Engineer: The target is a heavy-metal-associated domain-containing protein from Eubacteriales.

Target sequence: MNQVHYNVSGLINNPVKTQVKNVLEEIDGVQKVNIDLGRSTVEVHYNDPADDCSIRNAIEHVGCKVND

Starting nanobody, numbered sequentially along the chain: QVQLVETGGGLVQAGGSLRLSCAASGRTSSLKIMAWFRQAPGTEREFVALIKYDGSTEYADSVKGRFVISRDNDKNMAYLQMNSLKSEDTAIYYCGASVVLPRSPLRTTEAYWYWGQGTQVTVSS

Co-folded model of the target and the binder:
Amino acid sequence: MNQVHYNVSGLINNPVKTQVKNVLEEIDGVQKVNIDLGRSTVEVHYNDPADDCSIRNAIEHVGCKVND
Amino acid sequence: QVQLVETGGGLVQAGGSLRLSCAASGRTSSLKIMAWFRQAPGTEREFVALIKYDGSTEYADSVKGRFVISRDNDKNMAYLQMNSLKSEDTAIYYCGASVVLPRSPLRTTEAYWYWGQGTQVTVSS
């Protein structure tokens, strides 16, 4: 089991949170998604075939930005 | 954002060959899957072929043995070699791609996040 924890800009409201959660849950291998609007964070637990690159790309596809 | 551009369509005689290309640009560092679909007038978009980043491929039964999909990961290109073309292959061919491998069935349009504008292939008898 792998995990990532990102600071994410653009998590401005519940509709956006729902969009991000939905797109991440669509990725094969994603097990758990935690989104904290107040902290602007996204935490993802995952196995293969999901990977860090796919998760980042999905968050950015919604229009958010992953801050390193 | 990924942009896809198809080229290589045209008019060809039955029994002939044609090679389609799909060029991906933009944020392409992790295209996990690319595919070709086609659509004839009055029909839904139909799966033709797919290729994953690791090189594995799948084909619709109607094109197996005649079409070959390939990709160049360094150039973010996908190709469709179409041989032994038949009139029923006449359609607009669309390139699709995604930066994730989704849970959705990969032979469905829902699996693909980006699409090109399509290229016409017309097979004359």
């Amino acid at each position: 089991m792998n995990q990532v924890h990102y600071n994410v800009s653009g998590l401005i409201n519940n509709p956006v949170k729902t969009q991000v959660k939905n797109v991440l849950e669509e990725i094969d291998g994603v097990q758990k998604v935690n989104i904290d609007l107040g902290r602007s964070t996204v935490e993802v637990h995952y196995n293969d075939p999901a990977d860090d690159c796919s998760i980042r790309n999905a968050i950015e596809h919604v229009g958010c930005k992953v801050n390193d | 954002q990924v942009q896809l551009v198809e080229t290589g369509g045209g008019l060809v005689q039955a029994g002939g060959s044609l090679r389609l290309s799909c060029a991906a640009s933009g944020r392409t560092s992790s295209l996990k899957i690319m595919a070709w679909f086609r659509q004839a007038p009055g029909t839904e978009r139909e799966f033709v072929a797919l290729i994953k980043y690791d090189g594995s491929t799948e084909y619709a039964d109607s094109v197996k043995g005649r079409f070959v999909i390939s990709r160049d990961n360094d150039k973010n290109m996908a190709y469709l070699q179409m041989n032994s073309l038949k009139s029923e292959d006449t359609a607009i061919y669309y390139c699709g791609a995604s930066v994730v491998l989704p849970r959705s069935p990969l032979r469905t349009t829902e699996a693909y996040w980006y699409w090109g504008q399509g290229t016409q292939v017309t097979v004359s008898s």

The structures and effects discussed here are computed predictions for the binding interface, not measurements.

What happens with tyrosine in place of Arg103, in the nanobody's CDR3?

Analyst: Arg103 hydrogen-bonds to the backbone of the target's Glu25 and Val30, pairs backbones with Glu26, and packs against Glu26 and Asp28. With tyrosine, predicted affinity is far lower, and no reliable pose emerges. A rigid, neutral ring probably cannot replace a flexible, positive side chain on this acidic stretch.

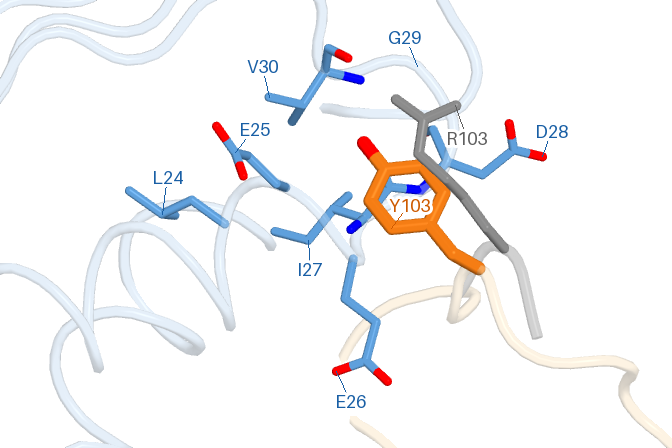
Tyrosine in place of Arg103, overlaid on the baseline pose near target residues Leu24 to Val30, with the old side chain gray, the new one orange and the target's residues blue. The close-ups each come from a single predicted structure, whose polar contacts are dashed; a bond that most other predictions lack is treated as absent in the text.

Engineer: And asparagine in place of Tyr114?

Analyst: This CDR3 tyrosine lies against the target's helical His61 and hydrogen-bonds to it. Predicted affinity is about the same. Asn114 makes no lasting contact, so the His61 interaction seems dispensable. The starting design remains the baseline.

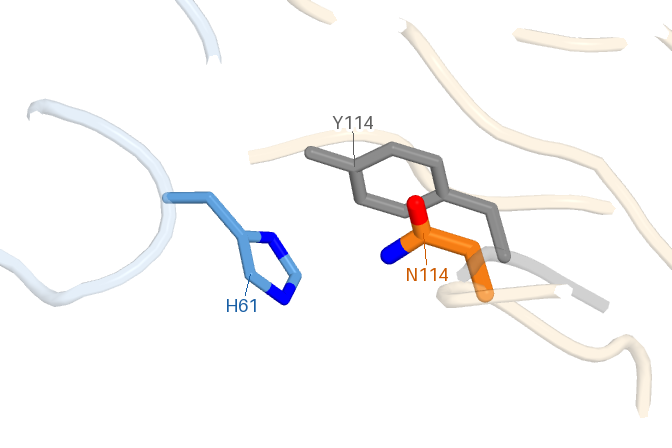
Asparagine in place of Tyr114, beside the target's His61.

Engineer: What about glutamine in place of Arg103?

Analyst: The arginine bonds to the target's backbone at Glu25 and Val30. Glutamine is expected to reduce affinity sharply, and the binding pose becomes uncertain. It can donate hydrogen bonds, but probably lacks the necessary reach or charge.

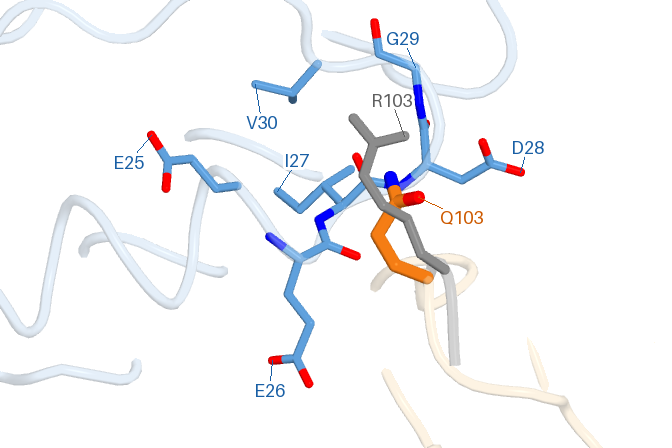
Glutamine in place of Arg103, overlaid on the baseline pose near target residues Glu25 to Val30.

Engineer: In CDR1, what does glutamine in place of Ser30 do?

Analyst: Ser30 rests against the target's Cys53, in a helix. The mutation leaves predicted affinity essentially unchanged. Gln30 only grazes the target's Asp51 and Cys53, so its extra length apparently finds little use.

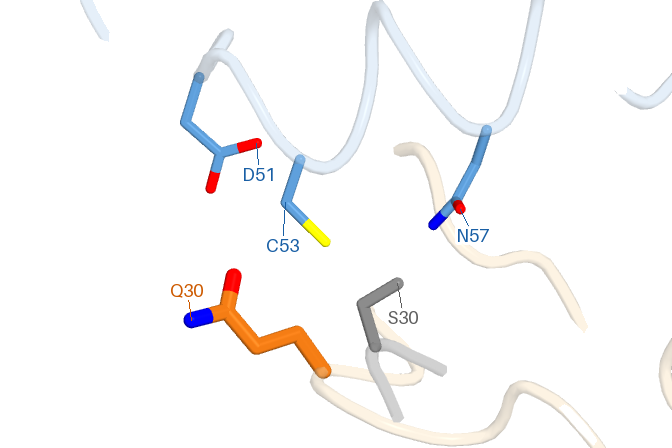
Glutamine in place of Ser30, with the target's Asp51, Cys53 and Asn57.

Engineer: How about threonine in place of Val99?

Analyst: Val99, in CDR3, packs against the target's helical Asn57. Predicted affinity holds steady. The similarly shaped threonine keeps that packing and adds a backbone hydrogen bond to Asn57, with no evident benefit.

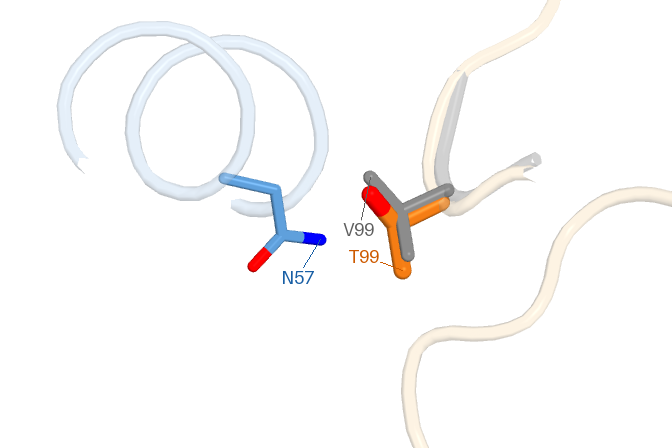
Threonine in place of Val99, beside the target's Asn57.

Engineer: Suppose we combine threonine in place of Ser30 with tyrosine in place of Val99?

Analyst: The old residues touch the target's Cys53 and Asn57, respectively. This design is predicted to bind more tightly and becomes the baseline. Thr30 has no persistent contact, while Tyr99 still packs against Asn57. The contacts don't explain the gain, and neither mutation can be credited alone.

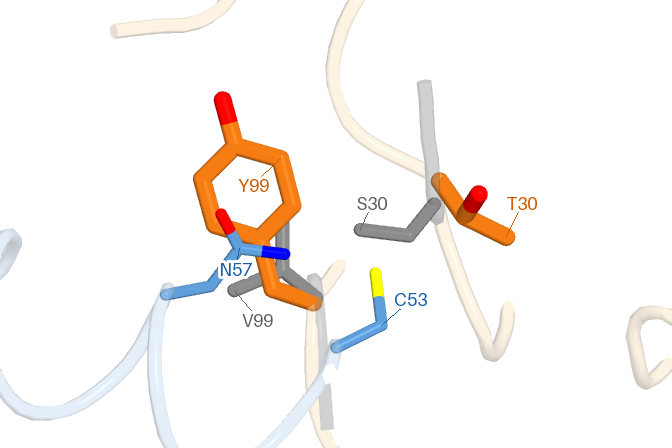
Threonine in place of Ser30 and tyrosine in place of Val99, with the target's Cys53 and Asn57.

Engineer: What comes of isoleucine in place of Leu101?

Analyst: This CDR3 leucine pairs backbones with the target's Asp28 and packs against Pro49, both in loops. Predicted affinity increases, and Ile101 is carried forward. The contacts stay the same. Perhaps branching close to the main chain favors the extended shape that backbone pairing needs.

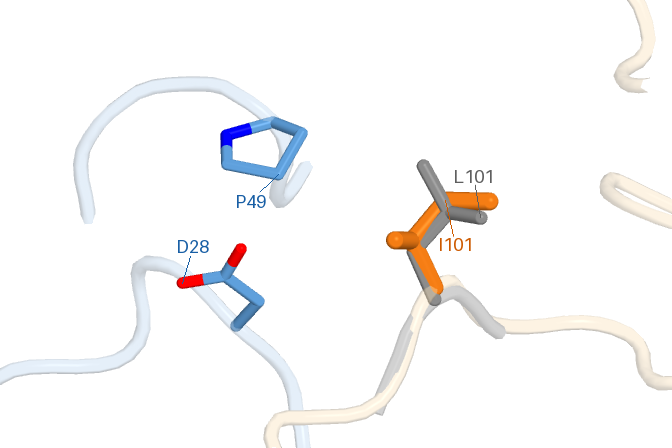
Isoleucine in place of Leu101, with the target's Asp28 and Pro49.

Engineer: And asparagine in place of Arg103?

Analyst: Arginine spans the target's backbone from Glu25 to Val30. The asparagine design is predicted to bind much more weakly. It keeps the hydrogen bonds to Glu25 and Glu26 and the packing, but loses the Val30 bond. That missing link, the lost charge, or both may be responsible.

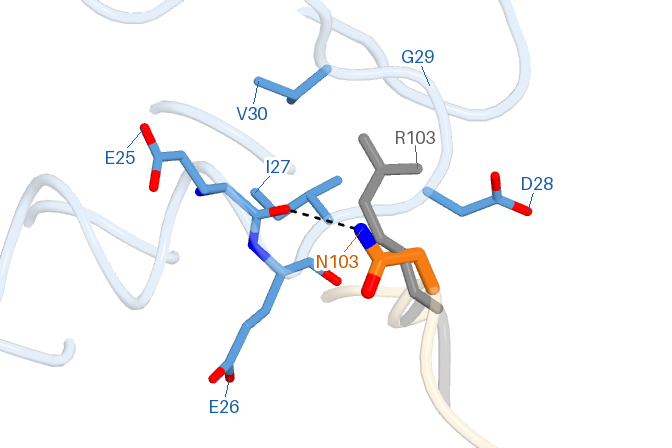
Asparagine in place of Arg103, with target residues Glu25 to Val30.

Engineer: What about aspartate in place of both Tyr99 and Trp113?

Analyst: In this baseline, Tyr99 packs against the target's Asn57 and has a backbone hydrogen bond to Ser54. Trp113, also in CDR3, covers the target's Ala58 and His61. Predicted affinity decreases steeply, with no dependable pose. Losing aromatic surface and adding negative charge against an acidic target could both hurt, but the two mutations' effects can't be separated.

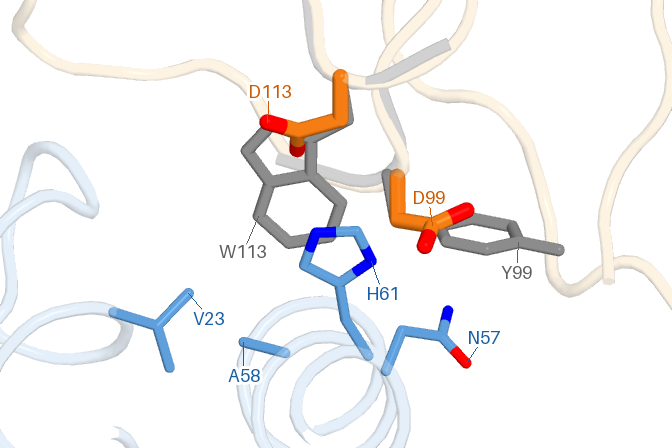
Aspartate in place of Tyr99 and Trp113, overlaid on the baseline pose near the target's Val23, Asn57, Ala58 and His61.

Engineer: How does valine in place of Arg103 fare?

Analyst: The arginine both packs against the target's Glu26 and Asp28 and bonds to the neighboring backbone. Predicted affinity is much lower with valine. The packing and the backbone pairing with Glu26 survive, but the bonds to Glu25 and Val30 vanish, as a nonpolar side chain cannot make them. Packing alone seems insufficient.

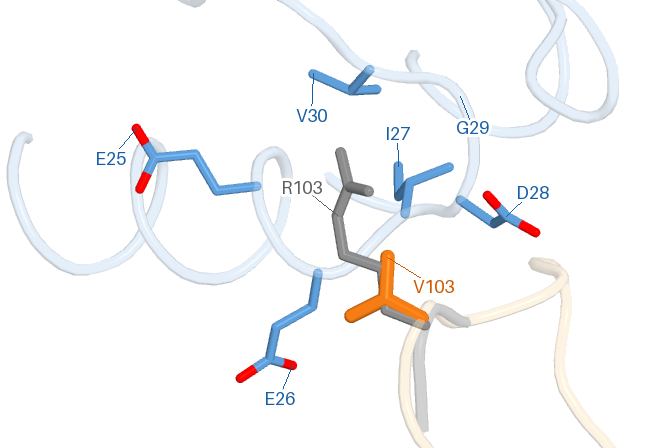
Valine in place of Arg103, with target residues Glu25 to Val30.

Engineer: And asparagine in place of Lys32?

Analyst: Lys32, in CDR1, forms a salt bridge with Asp51 in a target loop. The mutation is expected to reduce affinity greatly, and the nanobody has no well-defined pose. Short, neutral asparagine cannot form that bridge, which suggests the charge pair is an anchor.

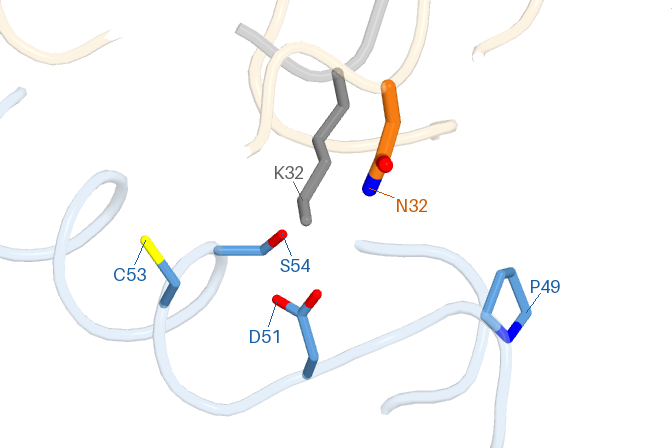
Asparagine in place of Lys32, with the target's Pro49, Asp51, Cys53 and Ser54.

Engineer: What if we put alanine in place of Arg103 and phenylalanine in place of Tyr114?

Analyst: Arg103 holds the target's Glu25 to Val30 stretch, whereas Tyr114 now only brushes His61. Together the mutations leave predicted affinity far lower. Ala103 retains the Glu26 backbone pairing and Asp28 packing, but loses the Glu25 and Val30 bonds. Phe114 still brushes His61, and the nanobody's Ser29 gains a hydrogen bond to the target's Asn57. The single mutations at 103 make losing arginine the likelier cause, though this pair doesn't isolate it.

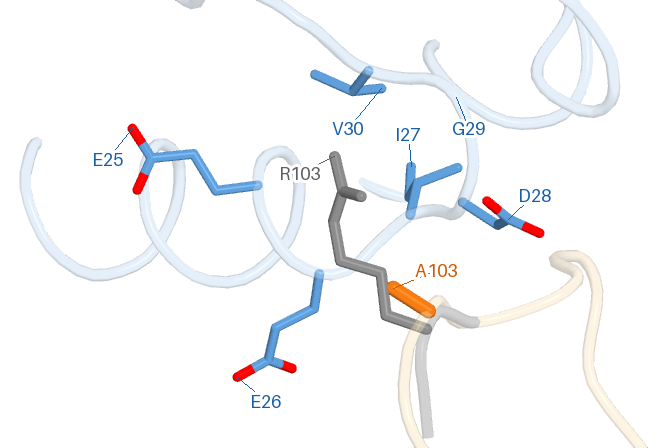
Alanine in place of Arg103, with target residues Glu25 to Val30.

Engineer: What does arginine in place of Pro102 do?

Analyst: This CDR3 proline has only glancing contact with the target's Glu26 and Asp28. Predicted affinity barely moves, so proline stays. Arg102 does form a salt bridge with Glu26, but the cost of shedding water or losing proline's rigidity may offset it.

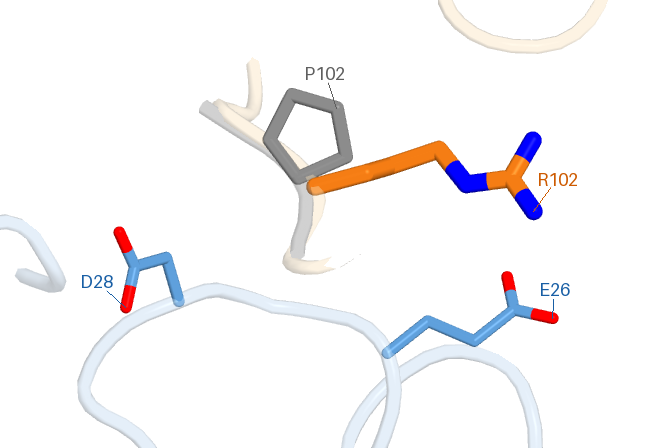
Arginine in place of Pro102, with the target's Glu26 and Asp28.

Engineer: And isoleucine in place of Val100?

Analyst: Val100, in CDR3, packs between the target's Ile27, in a loop, and Ser54, in a helix. Isoleucine is expected to enhance affinity, and it joins the baseline. It keeps those contacts and also reaches the target's Glu26, although the nanobody's Tyr99 loses its backbone bond to Ser54. The extra carbon probably fills the space better.

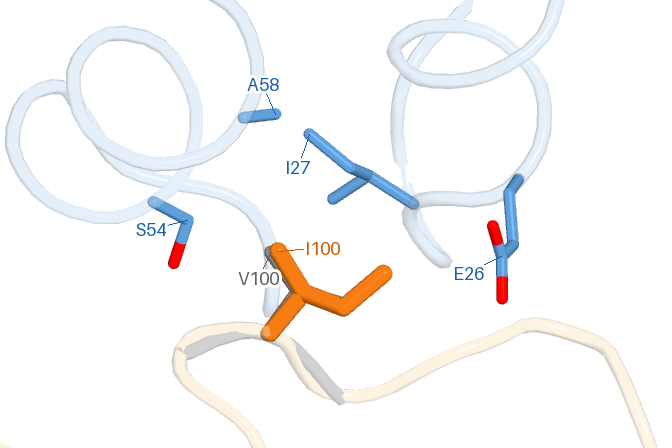
Isoleucine in place of Val100, with the target's Glu26, Ile27, Ser54 and Ala58.

Engineer: What about aspartate in place of Ile100?

Analyst: Ile100 nestles against the target's Glu26, Ile27 and Ser54. With aspartate, predicted affinity decreases drastically, and no convincing pose is found. Burying a negative charge beside Ile27 and the acidic Glu26 is likely to be costly.

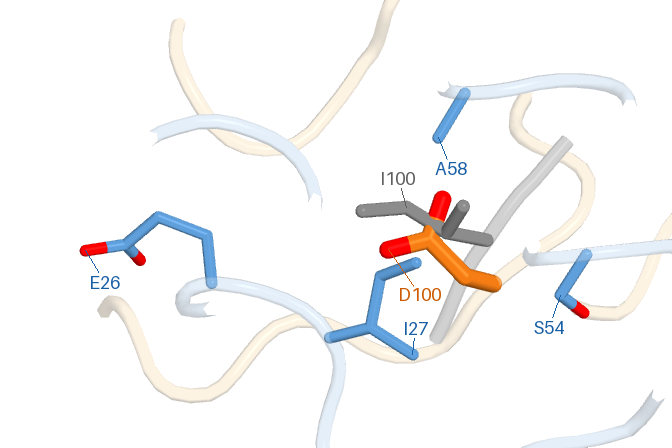
Aspartate in place of Ile100, overlaid on the baseline pose near the target's Glu26, Ile27, Ser54 and Ala58.

Engineer: How about aspartate in place of Ser29?

Analyst: This CDR1 serine hydrogen-bonds to the target's Asn57. Predicted affinity is comparable, and serine stays. Asp29 keeps the bond and packs against the target's Cys53. Elsewhere on the nanobody, Tyr99 regains its Ser54 bond, Trp113 trades Val23 contact for Asn57, and Tyr114 loses a hydrogen bond to His61. These shifts may simply cancel out.

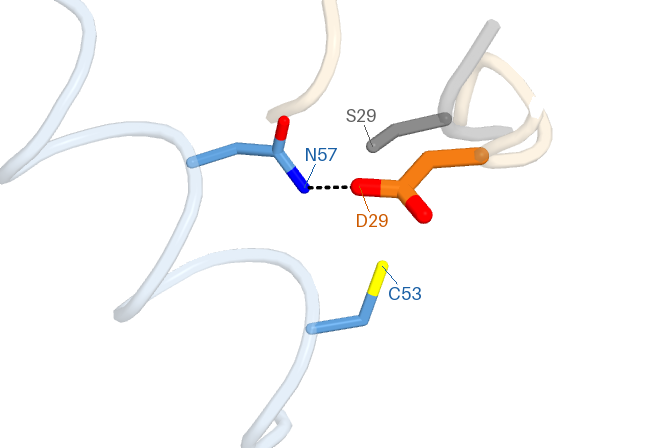
Aspartate in place of Ser29, with the target's Cys53 and Asn57.

Engineer: And serine in place of Tyr99?

Analyst: Tyr99 lies against the target's Asn57. Predicted affinity is higher with serine, making this the baseline. Ser99 keeps the packing and adds a backbone hydrogen bond to Asn57. The nanobody's Trp113 gains a hydrogen bond to the target's Glu26, while its Arg27 loses one to Asn57 and its Pro102 stops packing against Glu26. Threonine made the same Asn57 bond without a gain, so the benefit may come from the loop settling differently in this baseline.

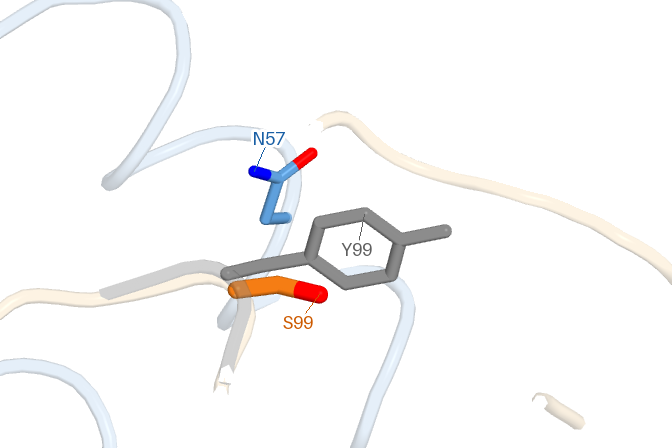
Serine in place of Tyr99, beside the target's Asn57.

Engineer: What happens with glutamine in place of Ile100?

Analyst: The isoleucine fills the space by the target's Glu26, Ile27 and Ser54. This design is predicted to bind far more weakly, and its pose is unresolved. Glutamine is neutral, so polarity or poor shape, even without charge, seems enough to disrupt this site.

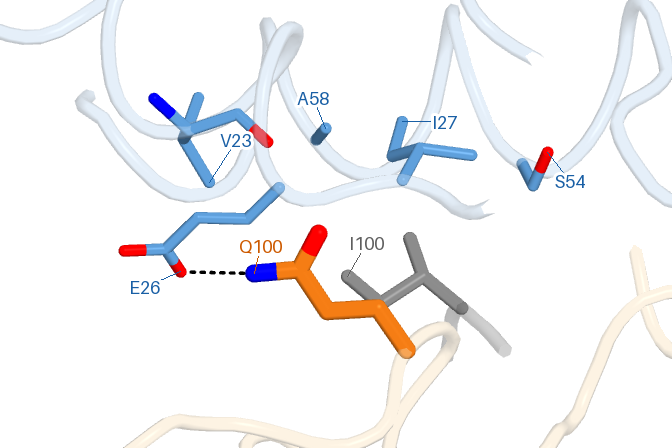
Glutamine in place of Ile100, overlaid on the baseline pose near the target's Val23, Glu26, Ile27, Ser54 and Ala58.

Engineer: And arginine in place of Ser29?

Analyst: Ser29 now makes only faint contact with the target's Asn57. Predicted affinity shows no real change. Arg29 packs against the target's Asn57 and Glu60 and forms a salt bridge with Glu60. With either charge tolerated, this position seems to contribute little.

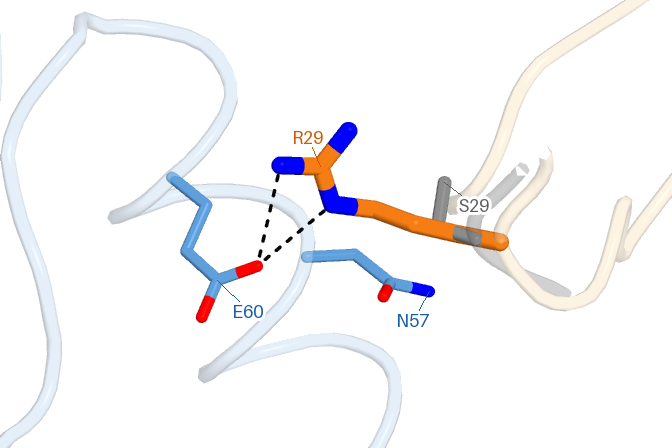
Arginine in place of Ser29, with the target's Asn57 and Glu60.

Engineer: Which design comes out best overall?

Analyst: The one with threonine in place of Ser30, serine in place of Val99, isoleucine in place of Val100 and isoleucine in place of Leu101. Its predicted affinity is far higher than the starting design's, and its interface is modelled with confidence.

Final sequence: QVQLVETGGGLVQAGGSLRLSCAASGRTSTLKIMAWFRQAPGTEREFVALIKYDGSTEYADSVKGRFVISRDNDKNMAYLQMNSLKSEDTAIYYCGASSIIPRSPLRTTEAYWYWGQGTQVTVSS

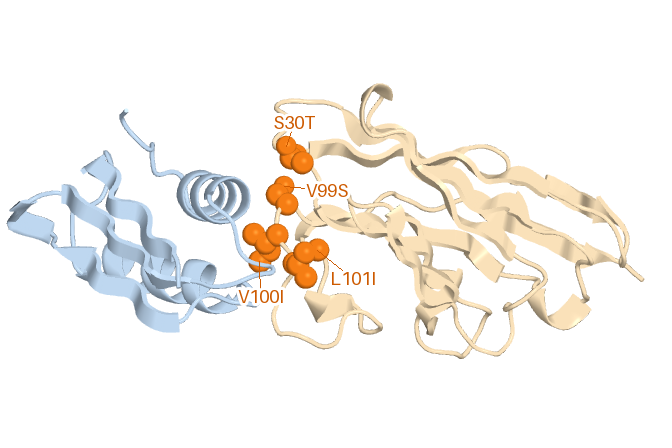
The whole final complex, with the target pale blue, the nanobody pale orange and the side chains that differ from the start as orange spheres.

Engineer: So what does this target want from a binder?

Analyst: The predictions favor two positive anchors: the nanobody's Arg103, bonding to the target's backbone at Glu25 and Val30, and Lys32, paired with the target's Asp51. They also favor branched, nonpolar residues in CDR3, with Ile100 against the target's Glu26, Ile27 and Ser54, and Ile101 pairing backbones with Asp28.

Small Ser99 suits the target's Asn57, where Thr30 also makes a backbone hydrogen bond. Trp113 covers the target's Val23, Ala58 and His61, though its contribution is never isolated. Nanobody positions 29, 30, 102 and 114 appear tolerant, and added salt bridges at 29 or 102 bring no predicted gain.

The predictions argue against replacing either anchor, putting polar or acidic side chains at 100, or placing aspartates at 99 and 113 together.